The target is a DUF2187 domain-containing protein from Sporosarcina.

Target sequence: MKELIRLAFPRKDRPISDFVASRYVDEVISFNRNQHEVSGTIHKILENSVIVKISEADAEQIGAASNMTVVAHKNYTVE

Starting minibinder: LSKKALKFMIEVIEDIIDAADGLSKEQLRELKRLKRELERALKTGELPEKALKFFLEIIQGKKFNFEEIGKDELEYYLERFREFQ

Co-folded model of the target and the binder:
Amino acid sequence: MKELIRLAFPRKDRPISDFVASRYVDEVISFNRNQHEVSGTIHKILENSVIVKISEADAEQIGAASNMTVVAHKNYTVE
Amino acid sequence: LSKKALKFMIEVIEDIIDAADGLSKEQLRELKRLKRELERALKTGELPEKALKFFLEIIQGKKFNFEEIGKDELEYYLERFREFQ
Repeated sequence: MKELIRLAFPRKDRPISDFVASRYVDEVISFNRNQHEVSGTIHKILENSVIVKISEADAEQIGAASNMTVVAHKNYTVE
Repeated sequence: LSKKALKFMIEVIEDIIDAADGLSKEQLRELKRLKRELERALKTGELPEKALKFFLEIIQGKKFNFEEIGKDELEYYLERFREFQ
């Protein structure tokens, strides 16, 4: 029986992982923006990012246009 | 074009630069130039017509194909931009 070594195909996709699959709406997450650590809640989960609801005070502090901001999956953490 | 819309446009460009790993040197240079033009417009109050057109082409998916910026992200950006005008 011949054994074939399968070559791993490098993928340039975002790391879609168990981490991303475990995210849920209203989950608390943390990220750094403009030298501030900000916490917020997931409003919507997109393919490559989350839309995060933050306080108006935090939005002003980080210079966001509104209390909704987009954070790539690689750029936030959960508890 | 409101200041809120300009701030949002700058925010979107920063998000793209931070998220898209596959940018060419030329693409990165173009995005940074666009960001600078929008930042200037924010300070001066002048209408950045060329920069606005280029930004809209990006978020409509007519420029740059980013694997890290999907259709859902682009649709969200466009919707929010229209709200902030």

All structures and binding effects here come from computed models of the complex, not from measurements.

Trial 1 changes the binder's Ala19 to Ser, in helix 1. With this mutation, the binder is predicted to hold the target more firmly. Ser19 only grazes the target, but the pose shifts: binder Asp15 and Asp18 gain hydrogen bonds to target Ser49 and Asn75, respectively, and binder Lys7 settles against target Ala64. These gains seem to outweigh the losses, which include binder Lys4 and Phe8 easing off target Ala65. This variant becomes the current lead.

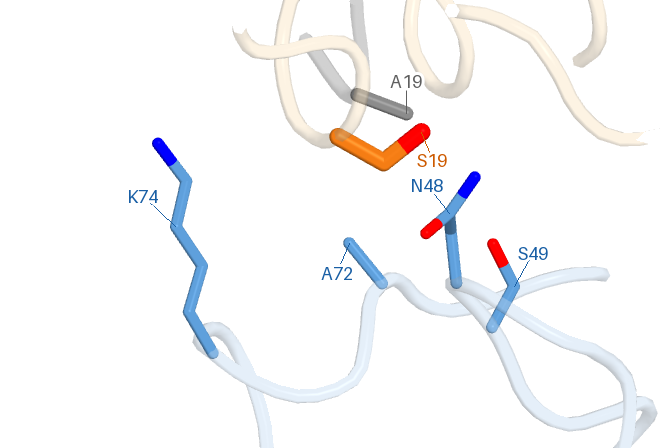
Ala19 to Ser, with the old side chain gray, the new one orange, and target Asn48, Ser49, Ala72 and Lys74 blue. Throughout, dashed lines are the polar contacts of just the one model drawn; only those that persist from model to model count as bonds in the text.

Trial 2 combines Glu68 to Ser and Ile69 to Val, in the loop before helix 4, with Phe84 to Tyr in that helix. Basically, the set pushes predicted binding sharply downward. Binder residue 69 loses its backbone hydrogen bond to target Asn48, and Tyr84 only skims target Ala65, where Phe rested. Either loss could matter.

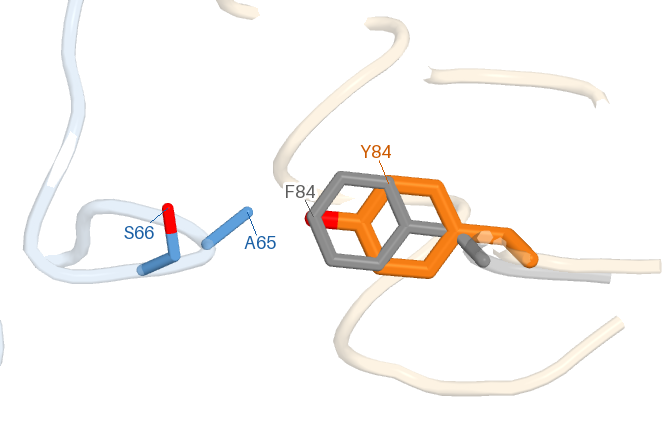
Phe84 to Tyr, beside target Ala65 and Ser66.

Trial 3 pairs Glu11 to Met, in helix 1, with Glu67 to Ser, in the loop. Once these are made, the modelled interaction is severely undermined, and no reliable pose emerges. Binder Glu67 has no lasting contact to lose, whereas Glu11 hydrogen-bonds to the target's Thr69 and Ala65 backbone. Met cannot replace those bonds, making it the likelier cause.

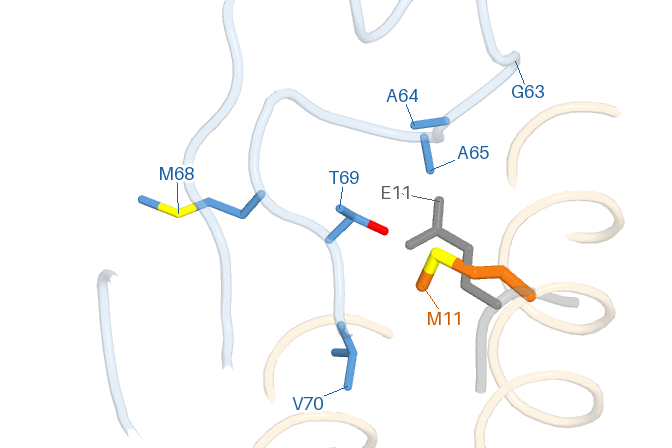
Glu11 to Met, near target Ala64, Ala65 and Thr69.

Trial 4 looks at Gly70 to Asn, in the loop. The prediction is much reduced binding, with the binder's placement uncertain. Gly70 only brushes the target's Glu47 and Asn48, so its contacts explain little. Perhaps the loop needs glycine's small size or backbone freedom.

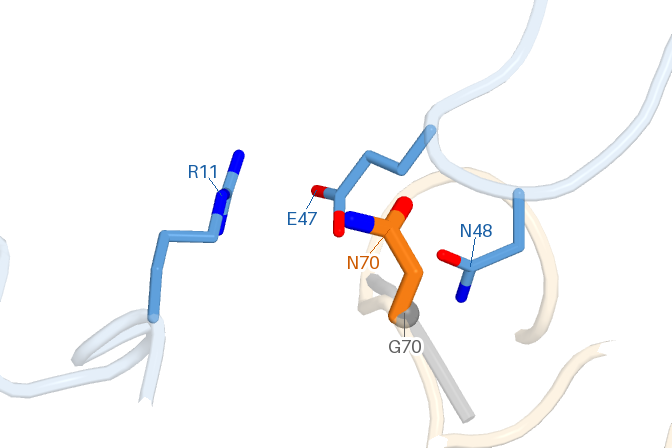
Gly70 to Asn, overlaid on the earlier pose, with target Arg11, Glu47 and Asn48.

Trial 5 assesses Phe66 to Val in the loop, plus Glu73 to Asn and Tyr76 to Trp in helix 4; the binder is predicted to outperform the current lead. Asn73 removes a negative charge beside target Glu47 and hydrogen-bonds to the target's Ser49 and Asn48 backbone. The larger Trp76 covers target Val70 as well as Leu46 and Ile51. Less repulsion and fuller hydrophobic packing may both help, while Val66 makes no stable contact. All three are carried forward.

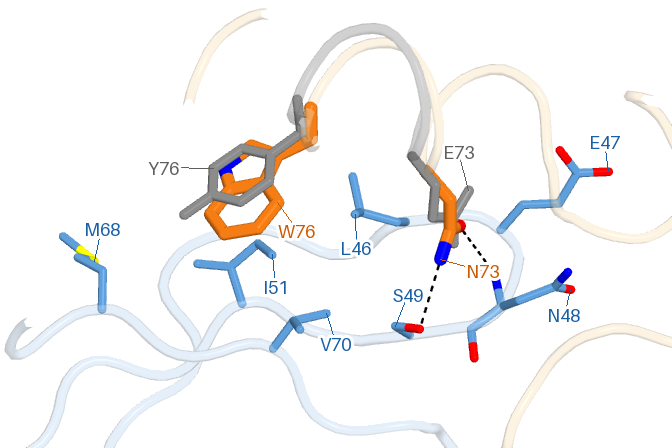
Glu73 to Asn and Tyr76 to Trp, with target Leu46, Glu47, Ser49, Ile51 and Val70.

In trial 6, introduce Lys7 to Asn in helix 1 and you get a decline in predicted binding. Lys lies across the target's Ala64 and Ala65, but the shorter Asn reaches only Ala65. Lysine's long hydrocarbon stem probably serves as a packing surface here.

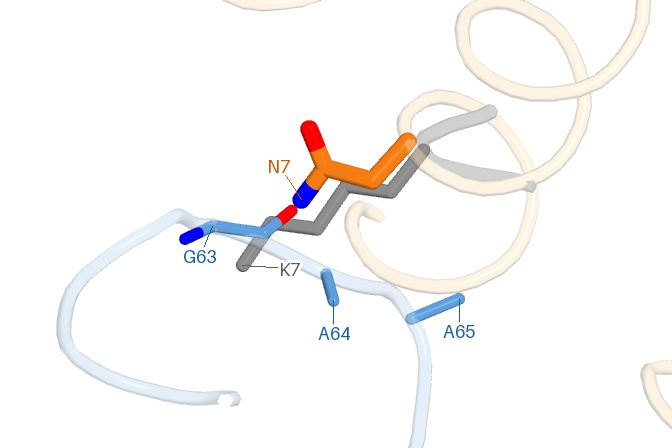
Lys7 to Asn, beside target Gly63, Ala64 and Ala65.

With Glu11 to Asn, in trial 7, the binder is expected to hold the target far less firmly. Asn keeps the hydrogen bond to target Thr69 and adds one to the backbone of target Val70, but gives up the target's Ala64 and Ala65. Polarity alone appears insufficient without glutamate's reach or charge.

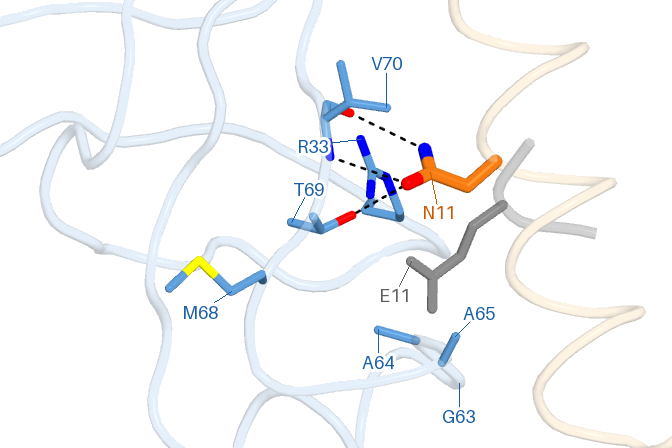
Glu11 to Asn, with target Ala64, Ala65, Thr69 and Val70.

Trial 8 makes Glu11 to Leu together with Asp72 to Ser and Asn73 to Met, both in helix 4. These push computed binding steeply downward and leave no dependable pose. Leu11 and Met73 put nonpolar side chains where hydrogen bonds tie the binder to the target. That is a plausible cause, though the three effects cannot be separated.

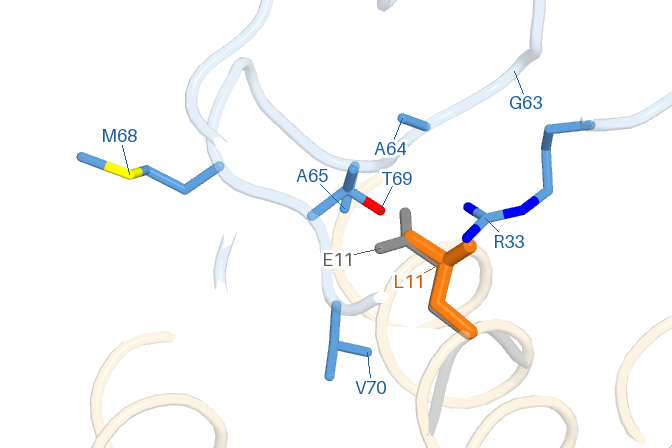
Glu11 to Leu, overlaid on the earlier pose, with target Ala64, Ala65 and Thr69.

Once Glu68 to Leu, Ile69 to Phe and Phe84 to Leu are made in trial 9, the predicted interaction is weakened. Phe69 keeps its backbone hydrogen bond to target Asn48, but Leu68 does not. Leu84 leaves target Ala65, and binder Trp76 slips off target Val70, so the cost may be spread over several sites.

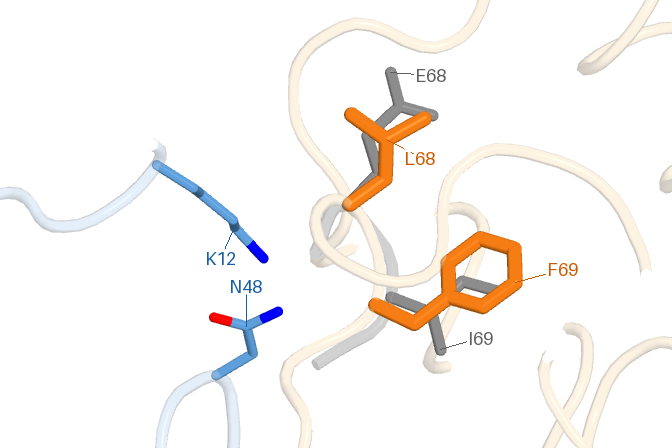
Ile69 to Phe and Glu68 to Leu, with target Lys12 and Asn48.

Trial 10 examines Trp76 to Arg. The model calls for greatly reduced binding and cannot place the binder with confidence. Trp covers the target's Leu46, Ile51 and Val70, a hydrophobic patch that presumably offers little to repay the cost of stripping water from a charged arginine.

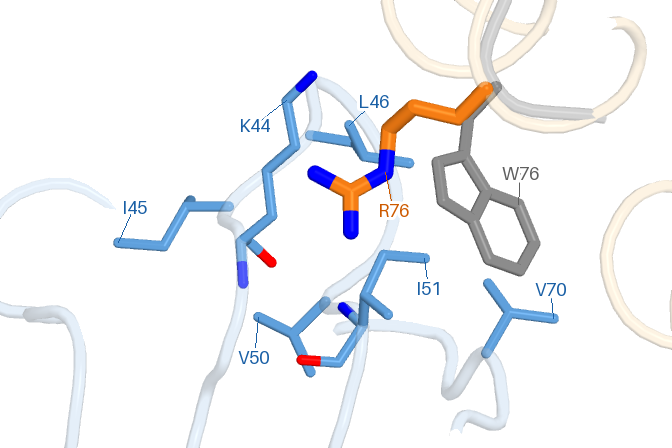
Trp76 to Arg, overlaid on the earlier pose, with target Leu46, Ile51 and Val70.

Trial 11 assesses Ser19 to Met with Asn73 to Leu; the modelled binder underperforms the current lead. Leu73 packs against the target's Leu46 and Val70 but forfeits the hydrogen bonds to Asn48 and Ser49, while Met19 retains only target Ala72. Binder Glu11 and Asp15 also lose their bonds to target Thr69 and Ser49. The added hydrophobicity seems a poor trade for this polar network.

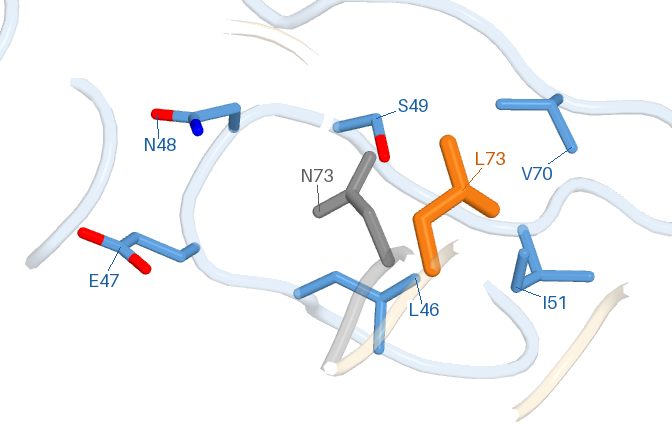
Asn73 to Leu, with target Leu46, Asn48, Ser49 and Val70.

Introduce Glu68 to Gln and Trp76 to Tyr, as trial 12 does, and you get essentially no shift in predicted binding. Gln68 loses the backbone bond to target Asn48. Tyr76 loses target Val70 but still covers Leu46 and Ile51, suggesting that a smaller aromatic ring can suffice. The current lead is unchanged.

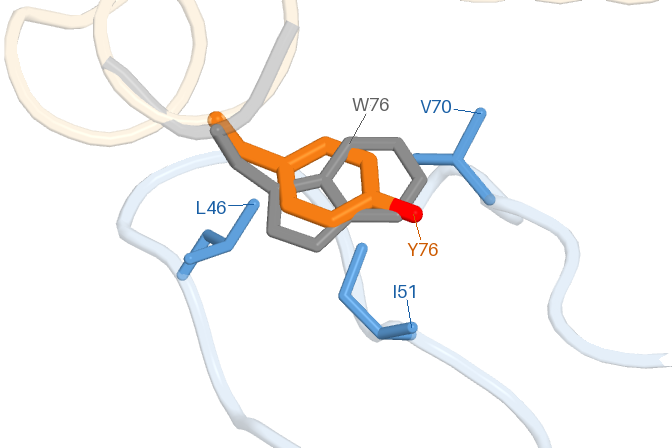
Trp76 to Tyr, with target Leu46, Ile51 and Val70.

Trial 13 changes Lys4 to Tyr, early in helix 1. With it, the binder is predicted to hold the target about as firmly. Tyr turns a glancing contact with target Ala65 into packing, and binder Lys7 reaches target Gly63. Extra contact at this edge apparently adds little, and the mutation is not kept.

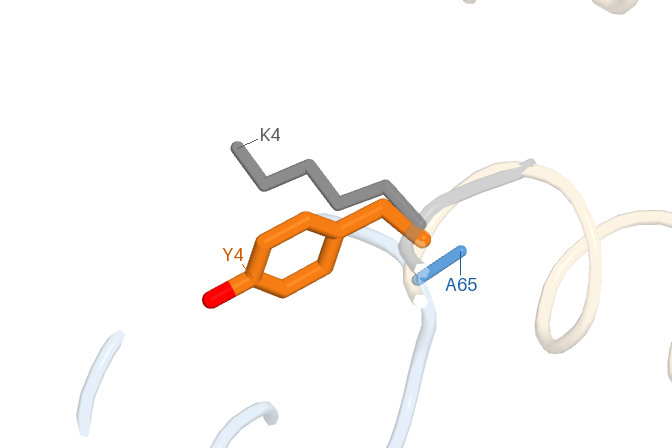
Lys4 to Tyr, beside target Ala65.

Trial 14 makes Asp72 to Glu, Arg80 to Glu and Phe84 to Glu along helix 4. Basically, they push modelled binding far downward, with no trustworthy pose. Glu72 retains a negative charge at a site near target Glu47, while the other two remove the side chains that hydrogen-bond to target Ser66 and rest on target Ala65. Any of these could contribute.

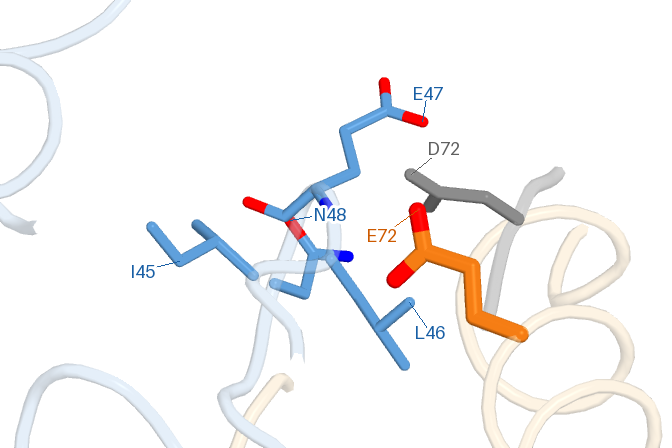
Asp72 to Glu, overlaid on the earlier pose, with target Leu46, Glu47 and Asn48.

Trial 15 pairs Asp21 to Lys, in the loop after helix 1, with Asp72 to Ser. Once both are made, the predicted interaction is strengthened. Ser72 keeps the packing against target Leu46 and the hydrogen bond to the backbone of target Glu47, without Asp's like charge. That relief is a reasonable explanation, although Lys21, which has no persistent contact, might help through overall charge. Both join the current lead.

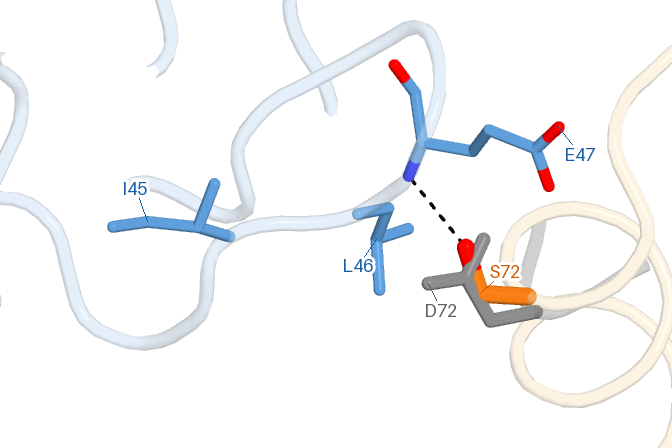
Asp72 to Ser, with target Ile45, Leu46 and Glu47.

Trial 16 looks at Asp15 to Asn, in helix 1, with Trp76 to Tyr. The prediction is much weaker binding. Asn15 still contacts the target's Ser49 and Val70 but loses the hydrogen bond to its Ala72 backbone, and Tyr76 again misses target Val70. Because Tyr76 is tolerated in trial 12, suspicion falls on Asn15, whose amide swaps one of aspartate's acceptor oxygens for a donor.

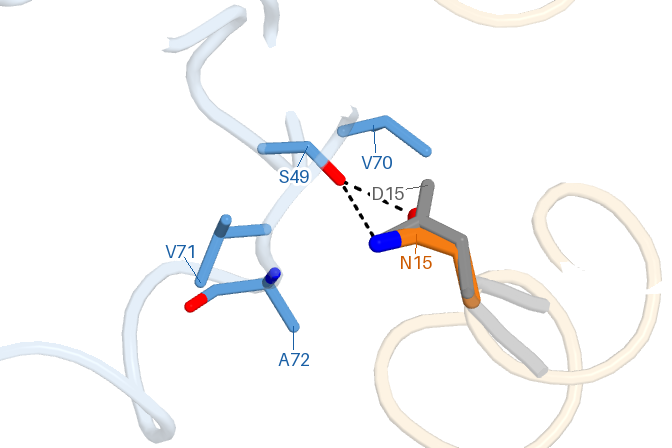
Asp15 to Asn, with target Ser49, Val70, Val71 and Ala72.

Trial 17 assesses Ile69 to Leu; the binder is predicted to perform like the current lead, which stays in place. The hydrogen bond to target Asn48 survives, as makes sense for a contact made through the binder's backbone.

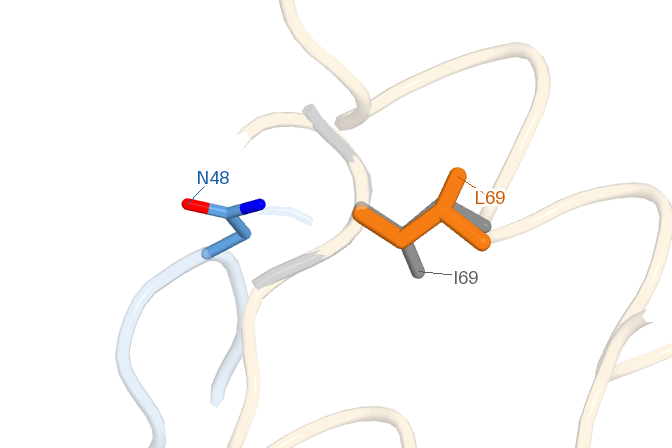
Ile69 to Leu, beside target Asn48.

In trial 18, introduce Ile69 to Leu with Asn73 to Trp and you get a steep decline in computed binding, with no settled pose. Leu69 alone is neutral, which points to Trp73. Its bulky ring probably cannot fit where Asn hydrogen-bonds to the target's Glu47, Asn48 and Ser49.

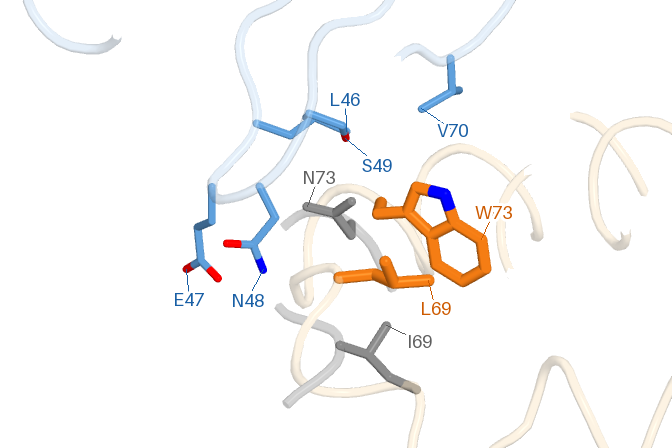
Asn73 to Trp and Ile69 to Leu, with target Leu46, Glu47, Asn48 and Ser49.

Trial 19 combines Phe8 to Asp, in helix 1, with Phe84 to Met. With these, the binder is expected to hold the target far less firmly, and its position is unresolved. Binder Phe84 rests on target Ala65, which Phe8 only grazes. Such modest contacts hardly explain the drop; Asp8 might also disturb the binder's own fold.

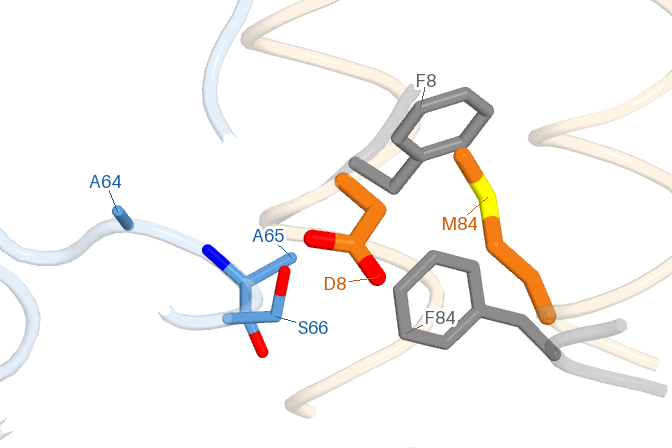
Phe84 to Met and Phe8 to Asp, overlaid on the earlier pose, with target Ala64, Ala65 and Ser66.

The best design overall comes from trial 15 and carries Ala19 to Ser, Asp21 to Lys, Phe66 to Val, Asp72 to Ser, Glu73 to Asn and Tyr76 to Trp. It is predicted to bind far better than the start, with a confidently modelled interface.

Final sequence: LSKKALKFMIEVIEDIIDSAKGLSKEQLRELKRLKRELERALKTGELPEKALKFFLEIIQGKKFNVEEIGKSNLEWYLERFREFQ

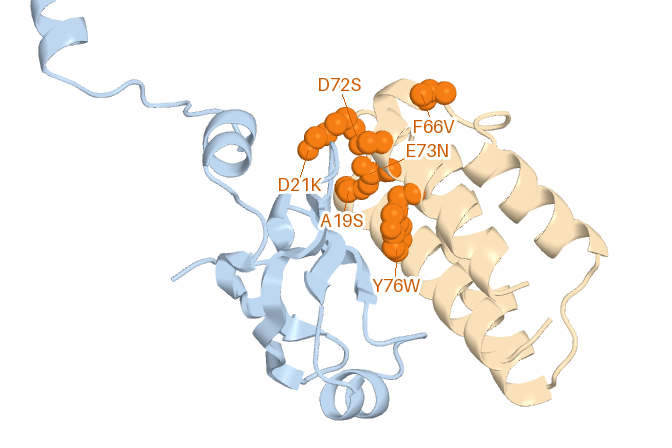
The final complex, with the target pale blue, the binder pale orange, and side chains that differ from the start as orange spheres.

The predictions favor a binder that grips this target with helices 1 and 4. On helix 1, they favor carboxylates: Glu11 for the target's Thr69 and Ala65 backbone, and probably Asp15 for its Ser49 and Ala72 backbone. A long Lys7 and a small, polar Ser19 support them. On helix 4, they favor an aromatic residue at 76 over the hydrophobic patch around target Leu46 and Ile51, and compact, neutral hydrogen-bonders, Ser72 and Asn73, beside target Glu47. The binder's Gly70 is best kept, as are Arg80 and Phe84, though the evidence for those two comes only from combined mutations.

The models argue against shortening binder position 11 or making it nonpolar, placing negative charge near target Glu47, putting large hydrophobic residues at binder position 73, and setting arginine on the target's hydrophobic patch.